Scientist: Our target is a winged helix-turn-helix transcriptional regulator from Alphaproteobacteria, possibly just one domain, and the binder is an 88-residue minibinder.

Target: MTPKGVKAAEIASRIVAAVPDEKEFALLRKSWTVPILALTATPQRFSGIRSDLTTITDRALSASLVRLEEREWIKRDINMSERQPFPTYCAANTGIQINHAIDLRA

Starting design: SLLEELEEEAAEEIEKLEKKVGSPDSRIFEIQAIVVAAHVLRSVQKKLKELGDKGDEKAEKKILKEAKKDLKKRLKDLLKDFKKNLKN

How does the design sit?

Colleague: All structures and binding effects here are computed, and none is experimentally tested. The binder's second helix makes most of the contacts. Its Ile31, Ile34, Val35 and Ala38 cover a largely nonpolar surface including target Ala8, Ala12, Val34 and Pro35, while its Arg42 hydrogen-bonds to a target loop. The first helix lies along the target's N-terminal stretch, and the third touches target Thr55.

Scientist: For the first step, would changing the binder's isoleucine 28 to threonine improve our hit?

Colleague: Yes, a predicted improvement. In the second helix, Ile28 rests against target Leu53, whereas threonine meets target Trp32. A smaller, partly polar side chain may suit this spot beside a loop. The swap carries forward.

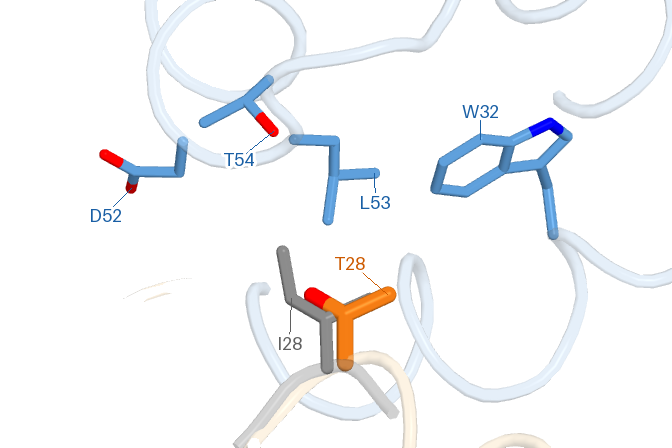
Isoleucine 28 to threonine near target Trp32, Leu53 and Thr54, with the old side chain gray, the new one orange and target residues blue. Here and below, any dashes link polar atoms that lie close in one sampled model; the description keeps to bonds found in a majority of the models.

Scientist: Is combining isoleucine 31 to phenylalanine, isoleucine 34 to phenylalanine and asparagine 85 to tyrosine deleterious?

Colleague: Yes, severely in the prediction, which finds no reliable binding arrangement. Ile31 normally fits against target Val34, Pro35 and Ile102, and Ile34 against target Ala8, Ile11 and Ala12. Asn85 only grazes target Thr55. The rings may crowd the interface, but no single swap can be blamed.

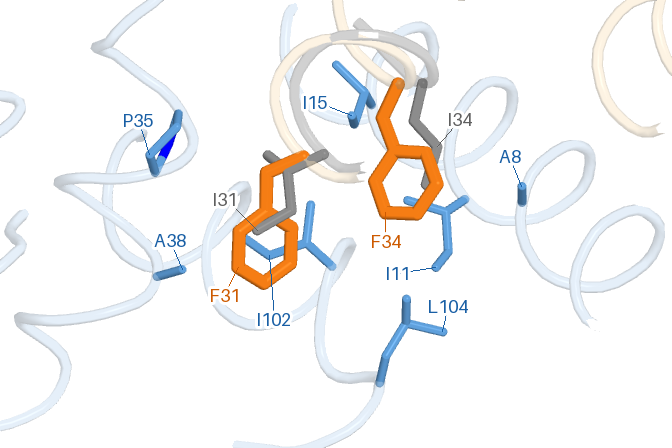
Isoleucines 31 and 34 to phenylalanine, with target Ala8, Ile11, Pro35 and Ile102.

Scientist: Does glutamate 8 to alanine strengthen binding?

Colleague: No, predicted binding stays about the same. The first helix's Glu8 leans on target Met1, which alanine hardly reaches, so that contact seems dispensable. Glu8 stays.

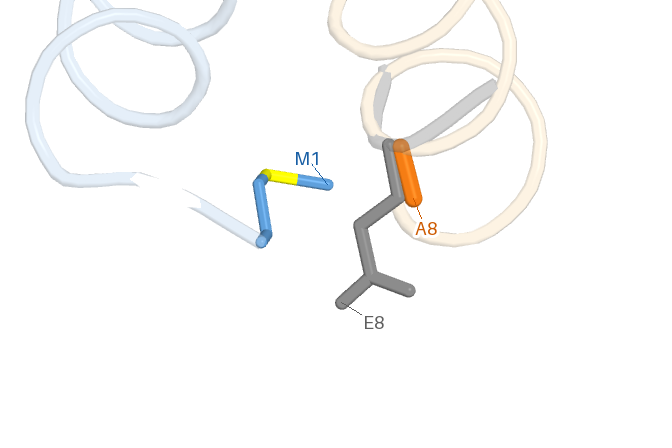
Glutamate 8 to alanine beside target Met1.

Scientist: Would valine 35 to glycine compromise the binder's hold?

Colleague: Unlikely; the modeled hold is about the same. Glycine gives up most of valine's packing against target Leu28 and Val34, and binder His39 loses some contacts, while binder Gln32 gains packing on target Ser31. Glycine also tends to destabilize helices, so the contacts don't readily explain this tolerance. Val35 remains.

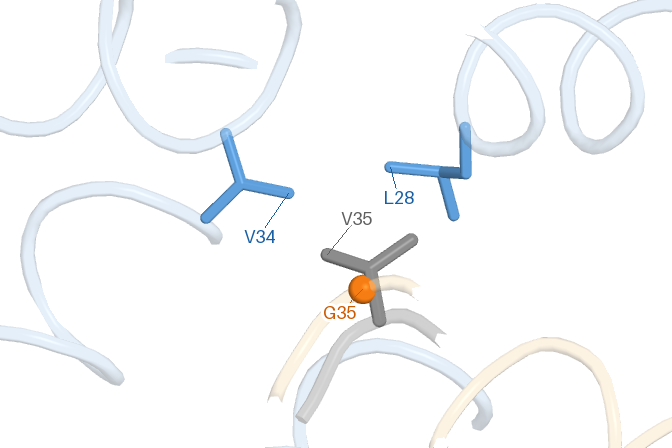
Valine 35 to glycine near target Leu28 and Val34.

Scientist: Should glutamate 15 to glutamine be avoided?

Colleague: Not necessarily; it's predicted to be neutral. Both side chains hydrogen-bond from the first helix to target Thr2, suggesting the charge is unnecessary. Glu15 stays in place.

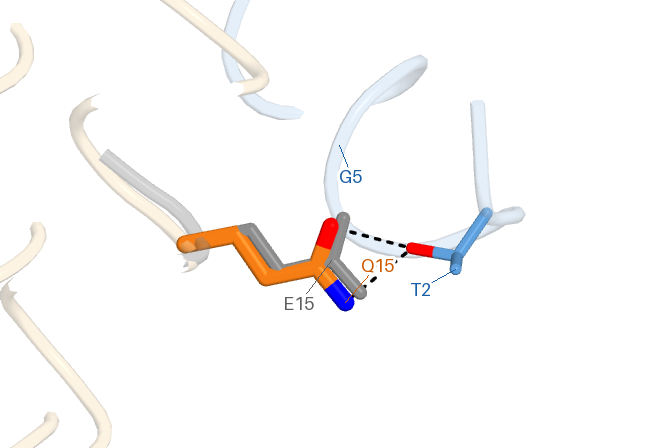
Glutamate 15 to glutamine beside target Thr2 and Gly5.

Scientist: How would you describe the impact of arginine 42 to tyrosine?

Colleague: Strongly negative, most likely, with no dependable modeled complex. Arg42 hydrogen-bonds to the backbone of target Val16, Val19 and Pro20, lies against Pro20 and Phe25, and forms a salt bridge with Glu22. A rigid, uncharged ring probably cannot reproduce that network.

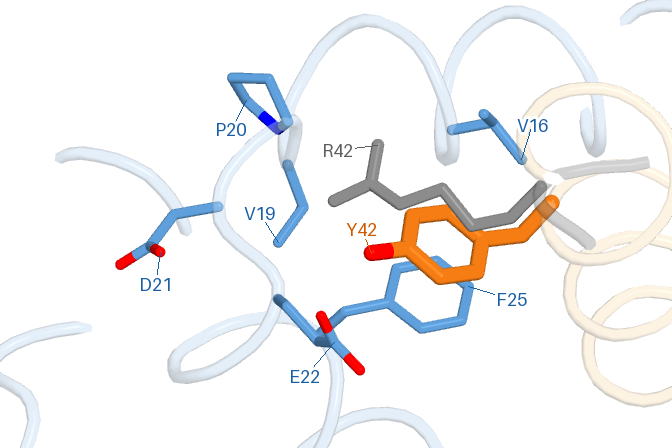
Arginine 42 to tyrosine among target Val16, Val19, Pro20, Glu22 and Phe25.

Scientist: Would aspartate 25 to tyrosine improve on the best design so far?

Colleague: No, a predicted setback. At the start of the second helix, Asp25 hydrogen-bonds to target Thr54. Tyrosine merely rests against it, and packing seems a poor substitute for that polar contact.

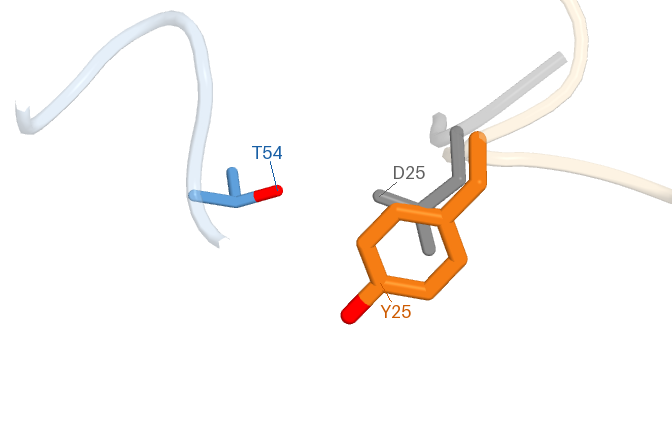
Aspartate 25 to tyrosine beside target Thr54.

Scientist: Is alanine 38 to leucine, with histidine 39 to valine and arginine 42 to lysine, deleterious?

Colleague: Yes, badly so in the model, which cannot place the binder confidently. Ala38 sits close against target Ala12 and Ile15, where leucine may not fit. Valine's side chain cannot make the hydrogen bond His39 forms with the backbone of target Arg29. Lysine keeps Arg42's charge but has less hydrogen-bonding capacity. Any of these could contribute.

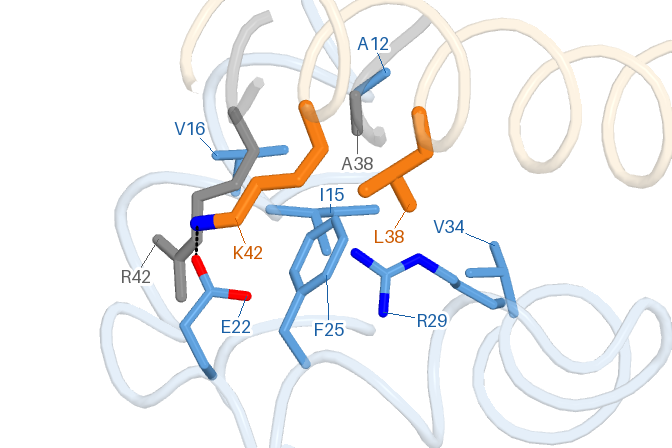
Arginine 42 to lysine and alanine 38 to leucine, with target Ala12, Ile15, Glu22 and Phe25.

Scientist: Does glutamine 32 to tyrosine strengthen binding?

Colleague: No, predicted binding gets much weaker, and no convincing arrangement emerges. Gln32, in the second helix, hydrogen-bonds to the backbone of target Ser31 and nestles against Pro35. The ring may be too bulky for that space.

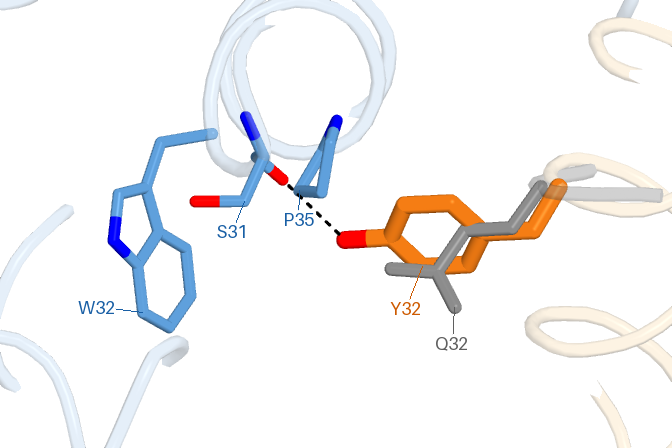
Glutamine 32 to tyrosine near target Ser31, Trp32 and Pro35.

Scientist: Would arginine 42 to leucine compromise the hold?

Colleague: Yes, likely severely; the modeled placement again becomes unreliable. Leucine is shorter and nonpolar, offering neither the bonds to the target's loop backbone nor a charge for its Glu22. Losing both reach and polarity plausibly explains it.

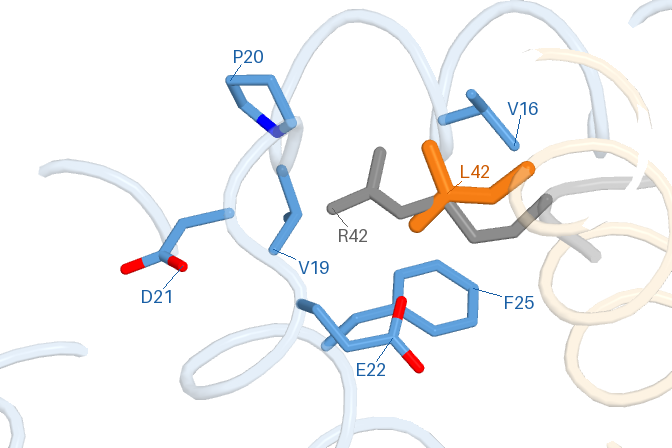
Arginine 42 to leucine among target Val16, Val19, Pro20, Glu22 and Phe25.

Scientist: Should glutamate 18 to leucine be avoided?

Colleague: No, it boosts predicted binding. The salt bridge to target Lys4 gives way to packing against that lysine. Also in the first helix, Ala11 now meets target Val6, and Ile14 meets target Gly5 and Ala8. Exposed salt bridges often contribute little, and closer seating of the helix may be worth more. Leu18 joins Thr28 in the best design so far.

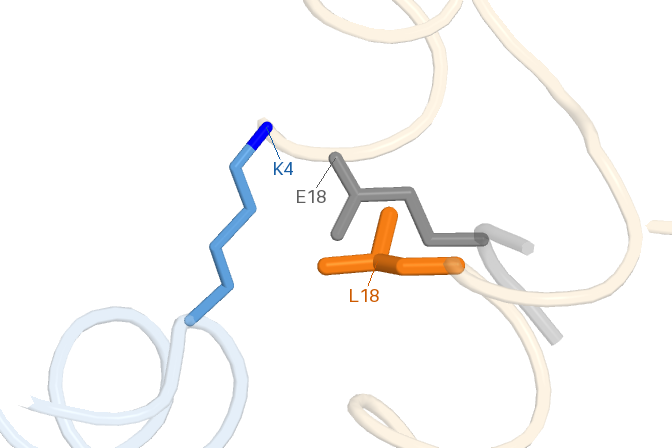
Glutamate 18 to leucine beside target Lys4.

Scientist: What is the impact of glutamate 7 to phenylalanine?

Colleague: Negative, by the prediction. Glu7 hydrogen-bonds to target Ser13, whereas phenylalanine only lies against it and Ala9. Further along the first helix, contacts with target Lys4, Gly5 and Val6 are lost, so the ring may unsettle that helix.

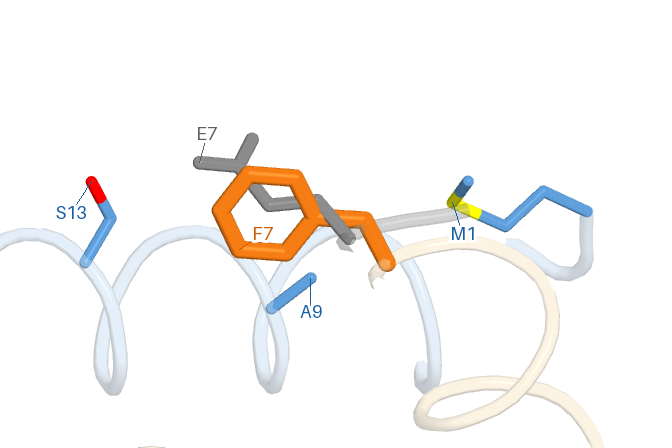
Glutamate 7 to phenylalanine near target Met1, Ala9 and Ser13.

Scientist: Would glutamate 15 to valine, arginine 27 to glutamate and alanine 38 to arginine together improve our hit?

Colleague: No, a large predicted setback, leaving no trustworthy complex. Valine's side chain cannot replace Glu15's hydrogen bonds, now to the backbone of target Lys4 and Gly5. Arg27 only brushes target Ile102. Arginine at 38 would bring bulk and charge against target Ala12 and Ile15, a plausible problem, though it isn't isolated.

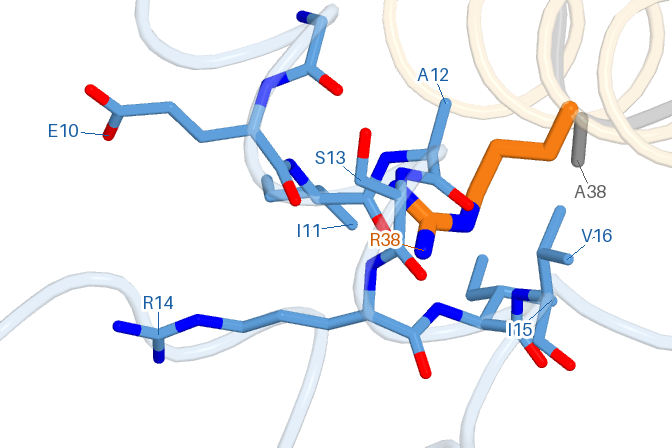
Alanine 38 to arginine, laid onto the earlier design's pose, near target Ile11, Ala12, Ile15 and Val16.

Scientist: Is glutamate 7 to aspartate deleterious?

Colleague: Yes, the predicted loss is large. Aspartate touches target Ala9 but makes no hydrogen bond to Ser13, and the same first-helix contacts disappear as with phenylalanine. The charge is unchanged, so glutamate's reach seems to matter, perhaps along with its greater preference for helices.

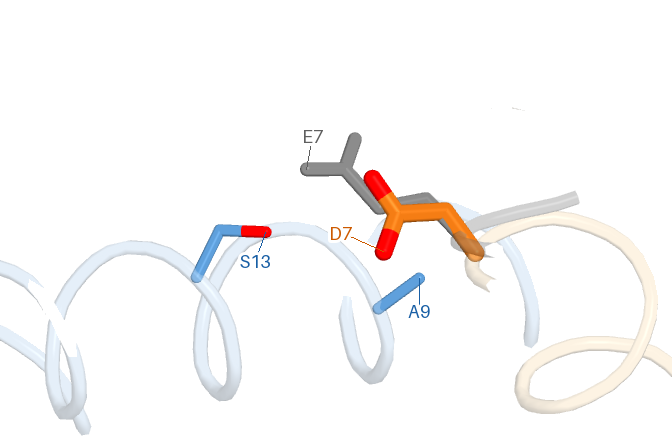
Glutamate 7 to aspartate near target Ala9 and Ser13.

Scientist: Do glutamate 30 to methionine, isoleucine 31 to leucine and glutamine 32 to leucine strengthen binding?

Colleague: Yes, together they strengthen predicted binding. Glu30 scarcely reaches target Lys4, while methionine settles against target Lys7 and Ala8. Position 31 shifts from target Val34 and Pro35 to Pro35 and Ala38. Leu32 trades the backbone bond to target Ser31 for packing on Ser31, Trp32 and Pro35. Binder Thr28 also gains hydrogen bonds to target Thr54, although some packing further along the second helix is lost. Broader nonpolar coverage may help, but the credit belongs to the set, and all three carry forward.

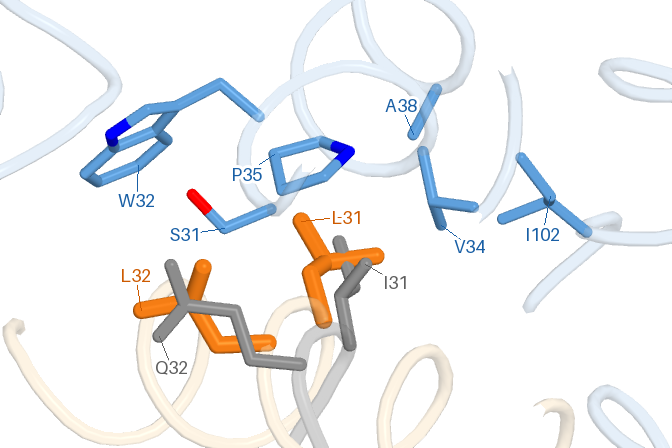
Isoleucine 31 and glutamine 32 to leucine, with target Ser31, Trp32, Pro35 and Ala38.

Scientist: Would leucine 31 to phenylalanine, valine 35 to threonine and arginine 42 to methionine compromise the hold?

Colleague: Yes, the modeled hold weakens. Phe31 keeps leucine's partners, while Thr35 only skims the surface around target Val34 where valine packs. Met42 preserves packing on target Val16, Pro20 and Phe25, but loses the backbone bonds and salt bridge. That loss fits the earlier steps at 42, though the other swaps may share the blame.

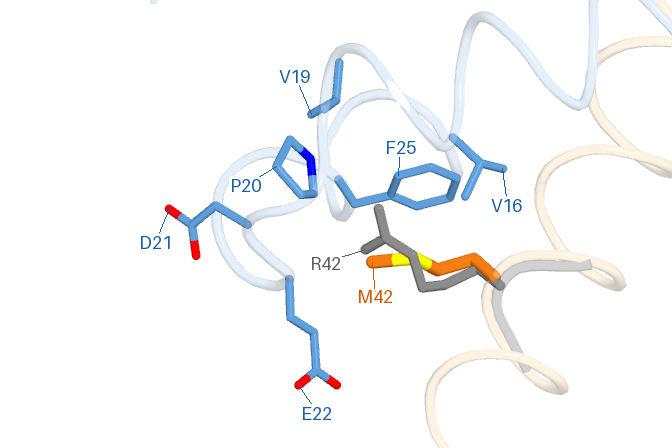
Arginine 42 to methionine among target Val16, Pro20, Glu22 and Phe25.

Scientist: Should lysine 46 to arginine be avoided?

Colleague: Not necessarily; the prediction is neutral. Late in the second helix, Lys46 touches target Glu22, while arginine finds no lasting partner. That contact appears to matter little, and Lys46 stays.

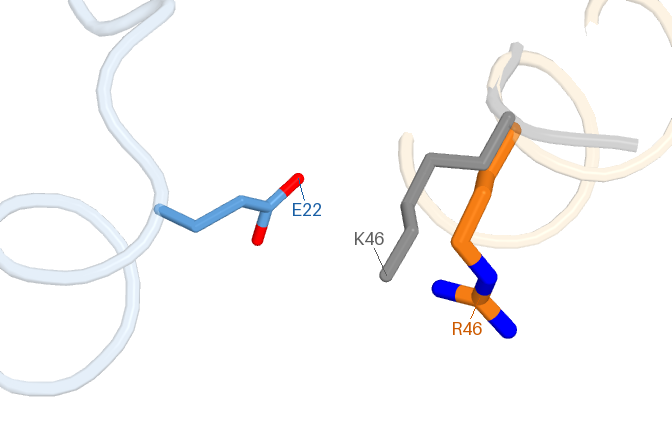
Lysine 46 to arginine near target Glu22.

Scientist: How would you describe the impact of aspartate 25 to alanine, leucine 32 to valine and alanine 37 to isoleucine?

Colleague: Negative, according to the model. Val32 keeps leucine's partners, and Ile37 packs against target Ala8 and Ala12, where alanine makes little contact. But Ala25 loses aspartate's hydrogen bond to target Thr54, and binder Thr28 loses its bonds there too. This echoes the tyrosine swap at 25, without isolating the cause.

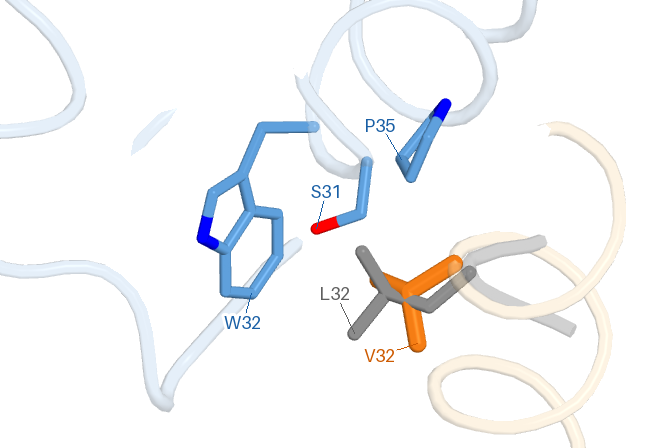
Leucine 32 to valine near target Ser31, Trp32 and Pro35.

Scientist: Which design is best overall?

Colleague: The one carrying Leu18, Thr28, Met30, Leu31 and Leu32. It is predicted to bind far better than the start, with a confidently modeled interface.

Final design: SLLEELEEEAAEEIEKLLKKVGSPDSRTFMLLAIVVAAHVLRSVQKKLKELGDKGDEKAEKKILKEAKKDLKKRLKDLLKDFKKNLKN

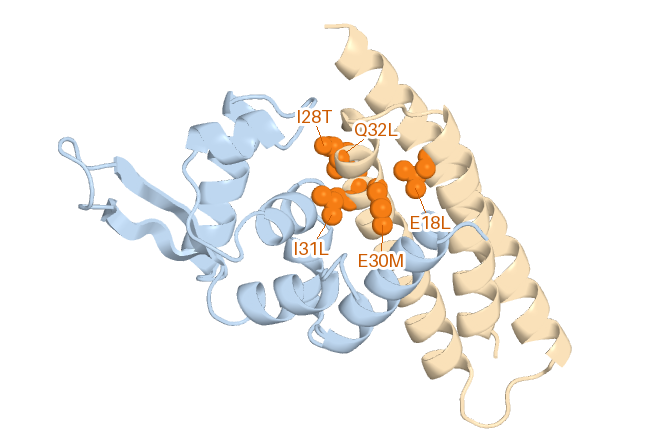
The final complex, with the target pale blue, the binder pale orange and side chains that differ from the start as orange spheres.

Scientist: So what does this target want from a binder?

Colleague: The predictions favor a central helix with nonpolar packing flanked by polar anchors. Binder Met30, Leu31, Leu32 and Ile34 cover the surface from target Ala8 to Trp32 and Pro35, with a small alanine at 38 facing target Ala12. At one end, Arg42 bonds to the loop backbone and target Glu22. At the other, the short, polar Asp25 and Thr28 bond to target Thr54. On the first helix, they favor leucine at 18 against target Lys4 and glutamate at 7, although its bond to target Ser13 is absent from the final model. Binder positions 8, 15, 35 and 46 tolerate the single swaps tried.

The predictions argue against replacing Arg42, shortening Glu7, or putting aromatic rings at 7, 25 or 32. Bulk at 34 or 38 also looks risky, though that evidence comes only from combined swaps.